# A Minibinder on the Helical Face of a DUF5675 Protein

A glutamate stands out on the target's helical face, placing a negative charge among alanines, serines and leucines, with arginines at either end. The target was a bacterial DUF5675 domain-containing protein, and its partner a 66-residue minibinder. All structures and binding effects described here were predicted by computation, and none was measured in a laboratory.

Target sequence: MHLLLTRRWFTLNSTIGDLTLDGQWLCFILEDVVRPSEAPKVYGATAIPYGCYEIALTHSPRFGRILPLLVGVPGFEGVRIHPGNTARDTEGCLLPGHSRTLDAVGQSRLAFASLFARLESAKLRAEKLTIEIVKG

Starting design: SVEEAIETAYRMFMSYMRNIEEMVEEYEEARENGELTEDMLEGIEQLLQVMMEDMREFMEKIRRAA

Here is the predicted structure of the unmutated complex.
Amino acid sequence: MHLLLTRRWFTLNSTIGDLTLDGQWLCFILEDVVRPSEAPKVYGATAIPYGCYEIALTHSPRFGRILPLLVGVPGFEGVRIHPGNTARDTEGCLLPGHSRTLDAVGQSRLAFASLFARLESAKLRAEKLTIEIVKG
Amino acid sequence: SVEEAIETAYRMFMSYMRNIEEMVEEYEEARENGELTEDMLEGIEQLLQVMMEDMREFMEKIRRAA
């Protein structure tokens, strides 16, 4: 299962993109600000580098449940997909939603449940889970 | 084995049902708070369709391997 995150909407406060599977739109993803590689990181407010990452389903002590984890993200630890609606909730993570507004997504818990069901099913079939992040 | 494939199909179904339950809980909460949107029901319906297609495709693979 190979997910494609296409970053499309960039503001001073956040980044929003389209998450697709085989050309089918799944949800929006809200992230922190995309910064030039030469710029200093802003802790808890910097989007992860473009690239392809493996997804592992692992327990999160912070959330008390299994969540998707992006493995091996350069310069970042604990990058997960989890529910949250605003840029303030990102803290370096990826927040799914079914609608978007300025620096926010809506229905994040619904969008997450839908996405997580697909990831769990693919994992049960022993499929490798990956996400590729590109600029729109 | 057939036994492993049936176990996998059962686990896939139960995984979908667990996530659908979470979505239904969010739908009910939104309804109680007057925040319900038409898109929320569409999201649940879409996941049900995904489950049905995913389970059908899995069962087809098992039949072709037999």

That glutamate, target E120, initially met S15, R18 and N19 of the binder's first helix. Binder Y16, M23 and L47 covered the small side chains around target A117, while binder E26 and E29 paired with target R109, and binder D54 with target R125. Each candidate carried one or more swaps in the best design so far and was compared with it.

## S1N and S15A

The S1N and S15A candidate showed a large loss in predicted binding relative to the starting design. Binder S1, at the chain's tip, had made no lasting contact, whereas S15 had hydrogen-bonded to target E120. Alanine cannot form that bond, but with two swaps and no reliable model of the complex, neither could be blamed. Both were dropped.

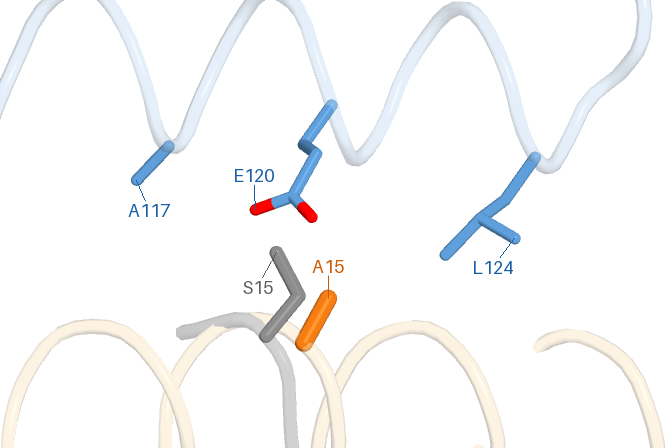
Binder swap S15A beside target A117, E120 and L124, with the old side chain gray, the new one orange and target residues blue. These views use one predicted model apiece and draw its polar contacts as dashes; a bond that most other predictions lack is treated as absent in the text.

## R11L and E29N

When R11L and E29N were introduced, the modelled complex was much weaker. In the first helix, binder R11 had rested against target L124, and E29 had formed a salt bridge with target R109. Removing either charge may have mattered, but the candidate could not be placed with confidence. The starting design stood.

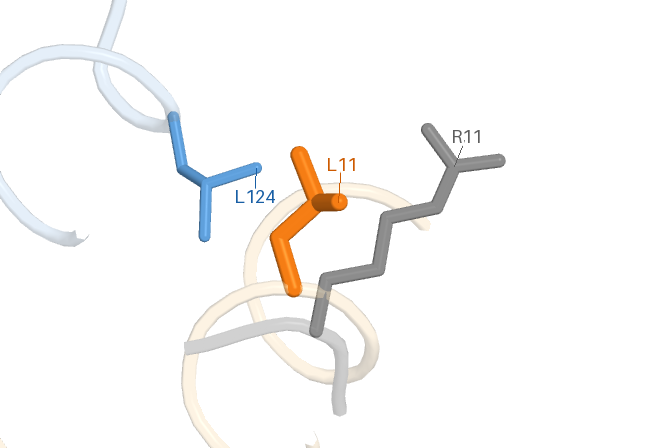
R11L near target L124, with the candidate laid onto the earlier design's pose.

## Q46D

Next, Q46D was examined, and predicted binding was diminished by it. Binder Q46, in the second helix, had grazed target Q24 and R118. The shorter aspartate kept no regular contact, and binder S15 stopped packing against target E120. These small changes did not clearly explain the loss, and the swap was set aside.

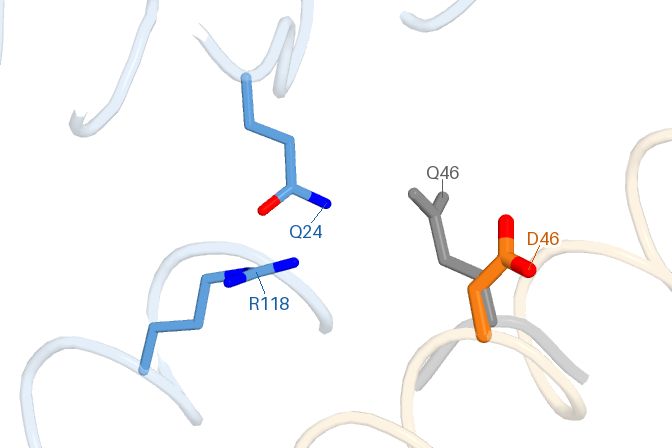
Q46D with target Q24 and R118.

## Q46I

The computed outcome of Q46I for engagement of the target was a large loss. A branched hydrocarbon replaced the amide near target Q24 and R118, and no dependable binding arrangement emerged. Isoleucine may have been ill suited to this polar rim. The starting design remained the best so far.

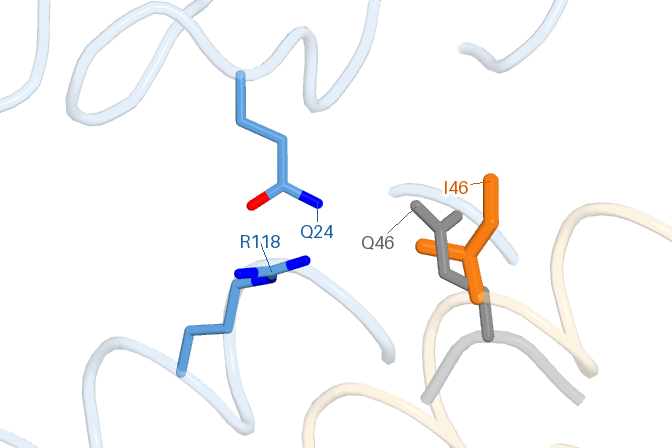
Q46I near target Q24 and R118, superimposed on the earlier pose.

## R11K and E22V

Relative to the starting design, R11K and E22V made a better predicted binder, and both were kept. Binder K11 lay against target L124 as arginine had. Position 22, also in the first helix, traded a salt bridge with target R65 for packing against target A113.

Elsewhere, binder N19 gained contact with target A113, binder M12 shifted from target R125 to S121, and binder V50 left target R118. Valine is a plausible partner for alanine's methyl group, although the gain belonged to the two swaps together.

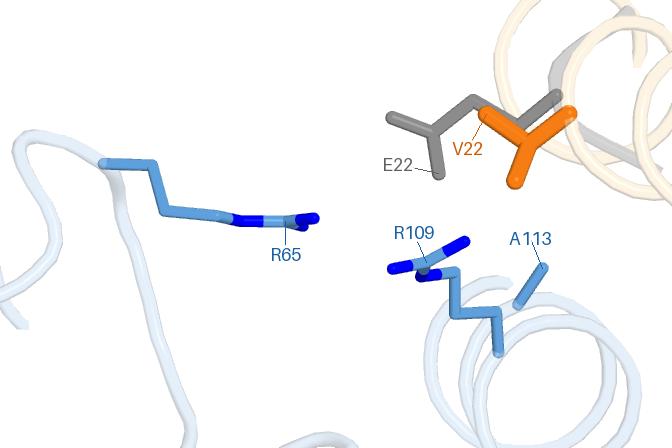
E22V with target R65, R109 and A113.

## F58Q

F58Q improved predicted affinity for the target and was carried forward. Binder F58, in the second helix, had by now only brushed target R125, and glutamine made no persistent contact. Binder M12 moved back from target S121 to R125. A polar side chain may have suited this margin better than a little-used aromatic ring.

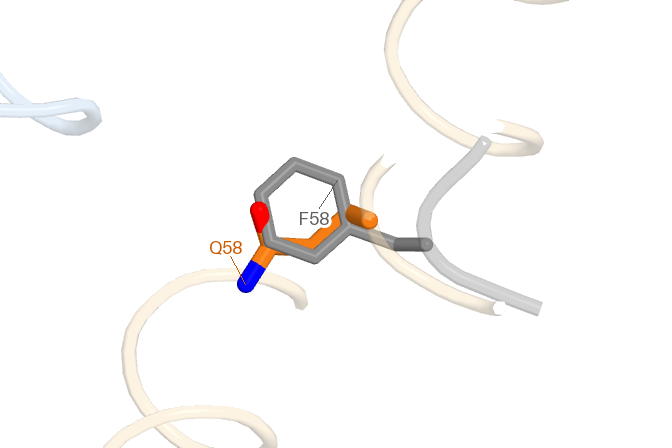
F58Q, with no target residue close enough to be drawn.

## L36E

Binding was computed for the L36E candidate, and the result was a large gain over the best design so far. Binder L36, in the loop between the helices, had made no stable contact. Glutamate lightly touched target Q107, and the distant binder T8 gained packing against target L124. These contacts hardly accounted for so large an effect; possibly the loop was better served by a water-friendly residue. The swap was kept.

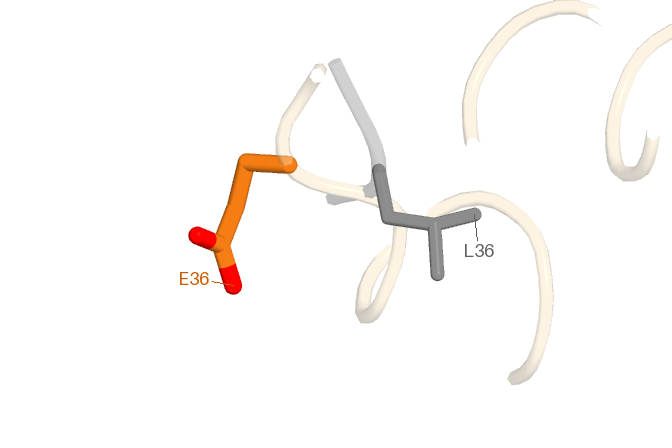
L36E, with no target residue near enough to appear.

## N19I

With N19I introduced, the predicted complex was far weaker, and the swap was rejected. Binder N19 had packed against target A113 and A117 while hydrogen-bonding to target E120. The isoleucine candidate had no trustworthy placement. A hydrocarbon could suit the alanines, but it probably deprived the glutamate of a polar partner.

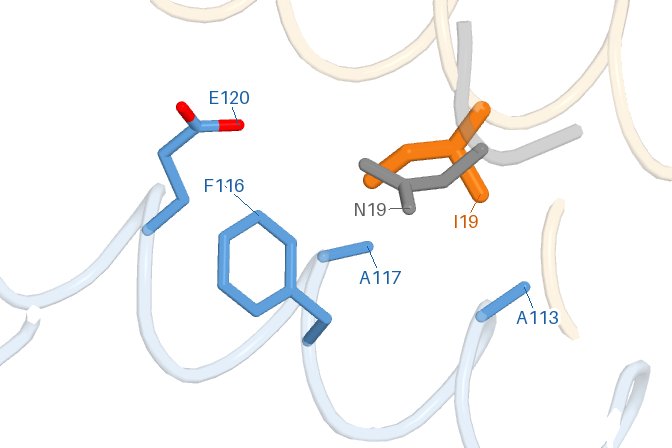
N19I among target A113, F116, A117 and E120.

## S15A, E36I and Q46N

The outcome of S15A, E36I and Q46N for modelled engagement was a large loss. Binder A15 still lay against target E120, without the hydrogen bond. I36 gave up the light touch on target Q107, and N46 those on target Q24, W25 and R118.

Binder M23 gained packing with target A113, and binder T37 a hydrogen bond to target Q107, but binder T8 left target L124 and binder Y16 lost a hydrogen bond to target S121. Making position 36 hydrophobic again was a plausible cause, though not an isolated one. None of the swaps was retained.

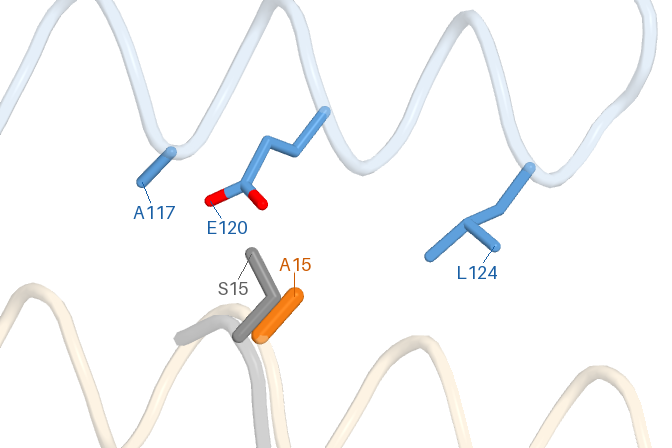
S15A with target A117, E120 and L124.

## S15R, G43N and L47T

Compared with the best design so far, S15R, G43N and L47T made a much poorer predicted binder, which was discarded. Binder S15 had bonded to target E120, G43 had skimmed target H98, and L47 had covered target S114 and A117. No convincing complex was obtained, so crowding at 15 or 43 and lost hydrophobic cover at 47 all remained possible.

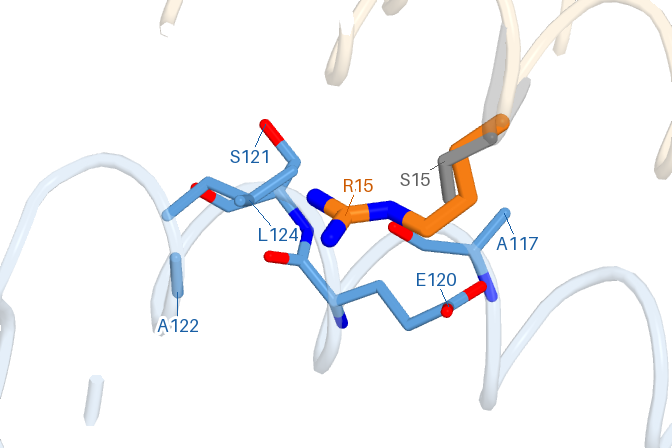
S15R near target A117, E120, S121 and L124, overlaid on the earlier pose.

## Y16R

Y16R sharply weakened predicted affinity and was not kept. Binder Y16, in the first helix, had lain over target A117 and S121 and hydrogen-bonded to the serine. The candidate's position was uncertain, but a flexible, charged arginine presumably could not replace a flat ring over these small residues, particularly near target R118.

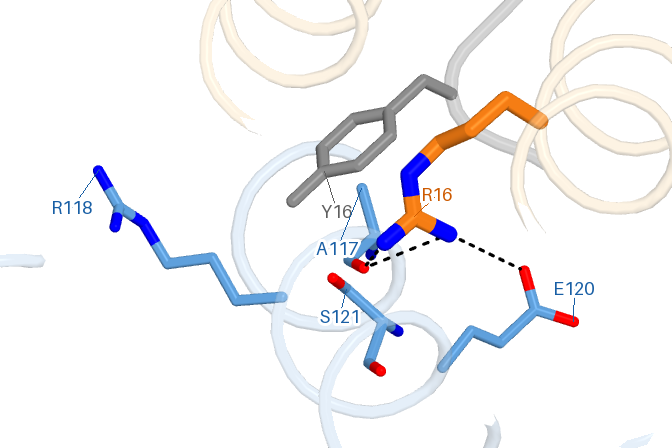
Y16R with target A117, R118, E120 and S121.

## K11L, V22F and V50N

For the K11L, V22F and V50N candidate, the result was a large loss in computed binding. The original side chains had packed against target L124, A113 and R118, respectively, and the new contacts could not be established. Phenylalanine may have been too bulky for valine's space, though either companion swap could have contributed. All three were dropped.

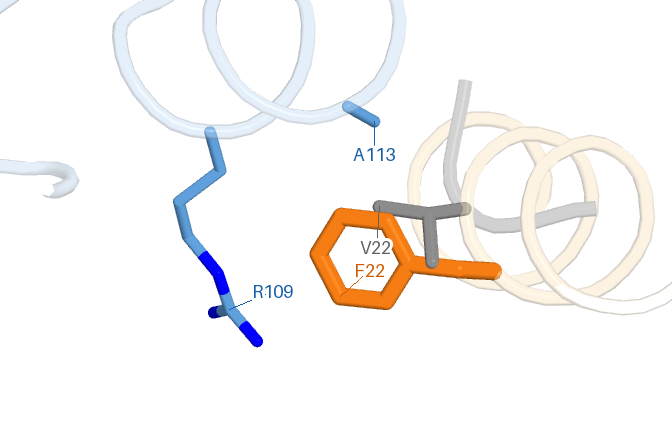
V22F with target R109 and A113.

## E26R

When E26R was introduced, the complex was predicted to be much weaker. Binder E26, in the first helix, had packed against target R109 and L110 and formed a salt bridge with the former. R26 instead hydrogen-bonded to target Q107, and binder V50 lost its packing with target R118. The charge reversal likely turned attraction into repulsion, and it was rejected.

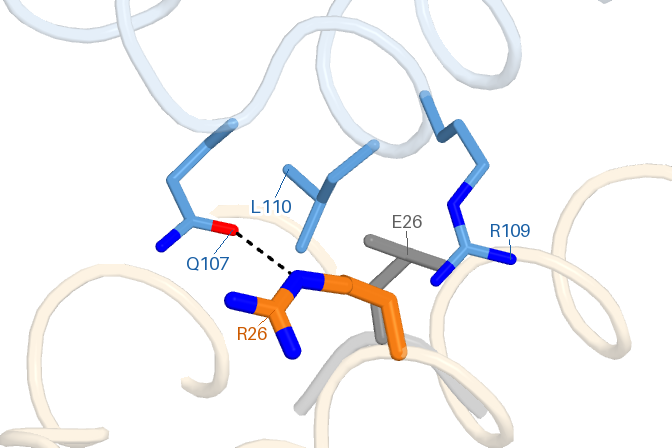
E26R with target Q107, R109 and L110.

## G43E

Here G43E was examined, and modelled binding was greatly diminished. Binder G43, in the second helix, had only just reached target H98. Glutamate packed against target R109 and formed a salt bridge with it, but the binder now sat differently on the target. The larger side chain may not have fitted the earlier arrangement, and glycine stayed.

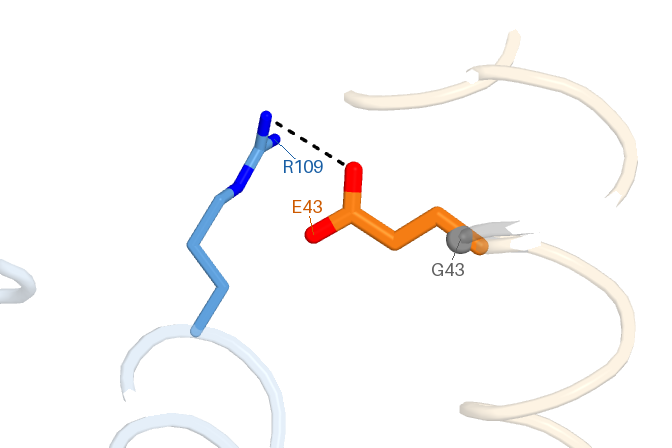
G43E and target R109, with the old binder laid onto the new pose.

## K11Y, N19V and D54N

The predicted outcome of K11Y, N19V and D54N was a large loss of engagement, and none was adopted. Binder K11 had contacted target L124, N19 had bonded to target E120, and D54 had made a hydrogen bond to target S121 and a salt bridge with target R125. The candidate found no reliable seat, perhaps for want of the amide at 19 or the charge at 54.

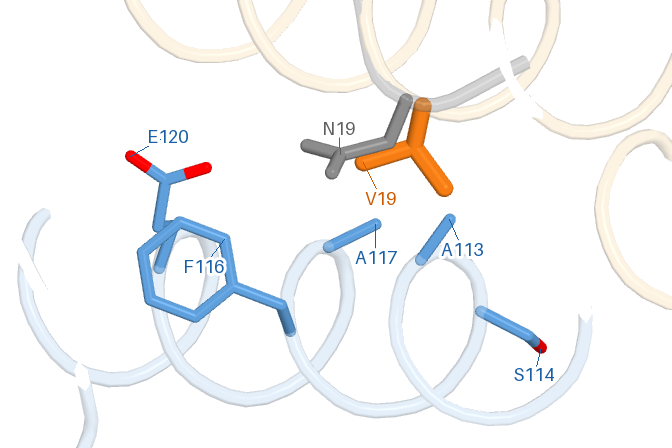
N19V near target A113, A117 and E120, superimposed on the earlier pose.

## S15R, Y16E and D54S

Relative to the best design so far, S15R, Y16E and D54S made a far poorer predicted binder, which was set aside. The replaced residues had together engaged target A117, E120, S121 and R125, and no credible new arrangement appeared. Added bulk at 15, a missing ring at 16 and a lost charge at 54 could each have been responsible.

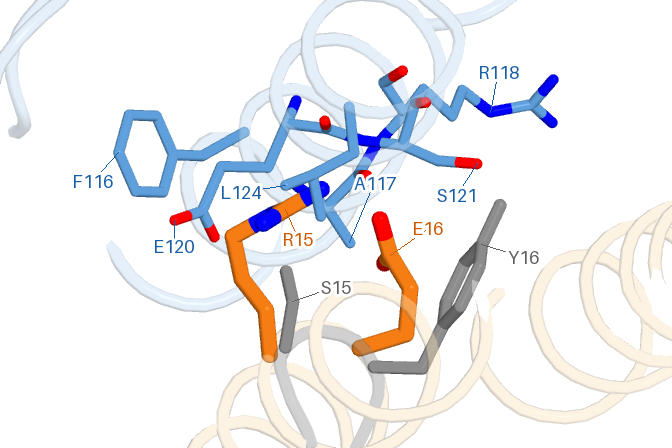
S15R and Y16E near target A117, R118, E120 and S121, overlaid on the earlier pose.

## S15A, G43A and Q46D

Together, S15A, G43A and Q46D improved predicted affinity, and all were carried forward. Binder A15 kept its packing against target E120 without serine's hydrogen bond. A43 lightly touched target L110 as well as H98, while D46 grazed only target R118. Binder L47 shifted from target S114 to R118, which binder V50 released.

The serine's bond was therefore dispensable here. Since Q46D alone had hurt an earlier design, its effect may have depended on its surroundings, or been outweighed. Alanine at 43 may have steadied the helix, but its contribution was not isolated.

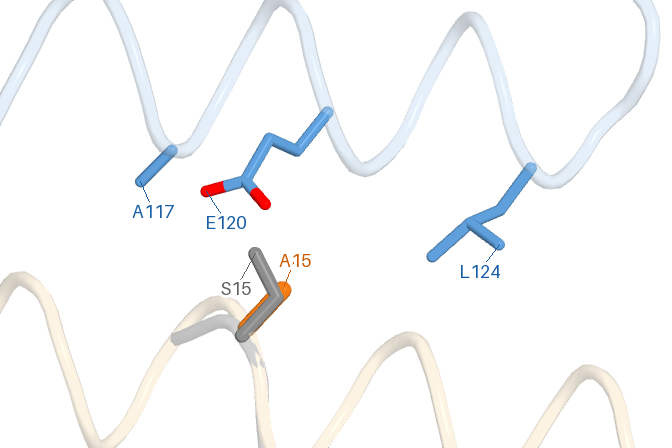
S15A beside target A117, E120 and L124.

## N19M and D46T

N19M and D46T greatly weakened expected affinity and were dropped. Binder N19 had spanned target A113, A117 and E120, whereas D46 had merely brushed target R118. The candidate could not be positioned reliably. As with isoleucine and valine, losing the amide at 19 was the likely cause, though D46T may have contributed.

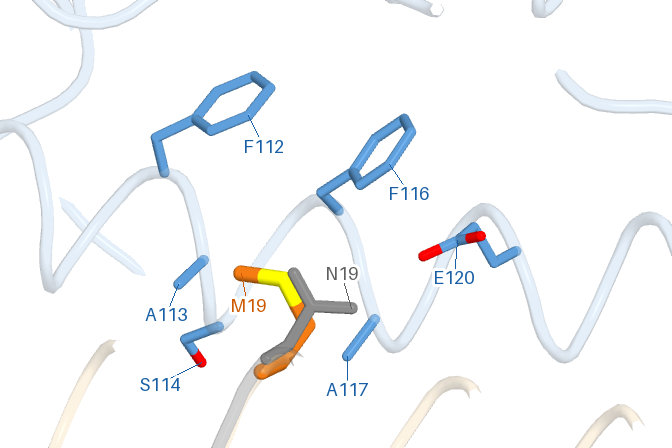
N19M near target A113, F116, A117 and E120, laid onto the earlier pose.

## The resulting design

The best design overall carried R11K, S15A, E22V, L36E, G43A, Q46D and F58Q. It was predicted to bind far better than the starting design, and its interface was modelled with confidence.

Final sequence: SVEEAIETAYKMFMAYMRNIEVMVEEYEEARENGEETEDMLEAIEDLLQVMMEDMREQMEKIRRAA

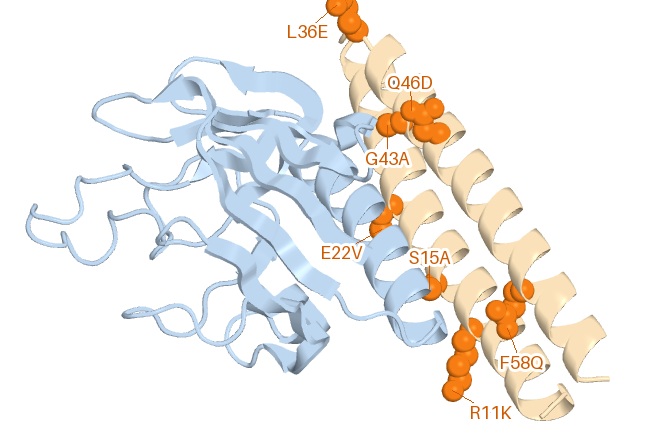
The whole final complex, with the target pale blue, the binder pale orange and side chains that differ from the start as orange spheres.

## What this target wants from a binder

At the centre, the predictions favored an amide at binder position 19, covering target A113 and A117 while bonding to E120, and tyrosine at 16 over target A117 and S121. Binder R18 supplied the charge partner for target E120. Compact residues flanked them: alanine or serine at 15 and valine at 22.

The favored design covered target L124 with binder T8, K11 and M12, target L110 with binder M23 and M40, and target A117 and R118 with binder L47, though none of these was tested alone. Acidic residues at 26 and 54 faced target R109 and R125, with only D54 retaining its salt bridge in the final model. At the margins, glutamate at 36 and glutamine at 58 outperformed hydrophobic residues despite little direct contact.

The predictions argued against hydrophobic residues at 19, arginine at 16 or 26, glutamate at 43 and isoleucine at 46. Arginine at 15 and phenylalanine at 22 were also suspect, on the weaker evidence of combined swaps.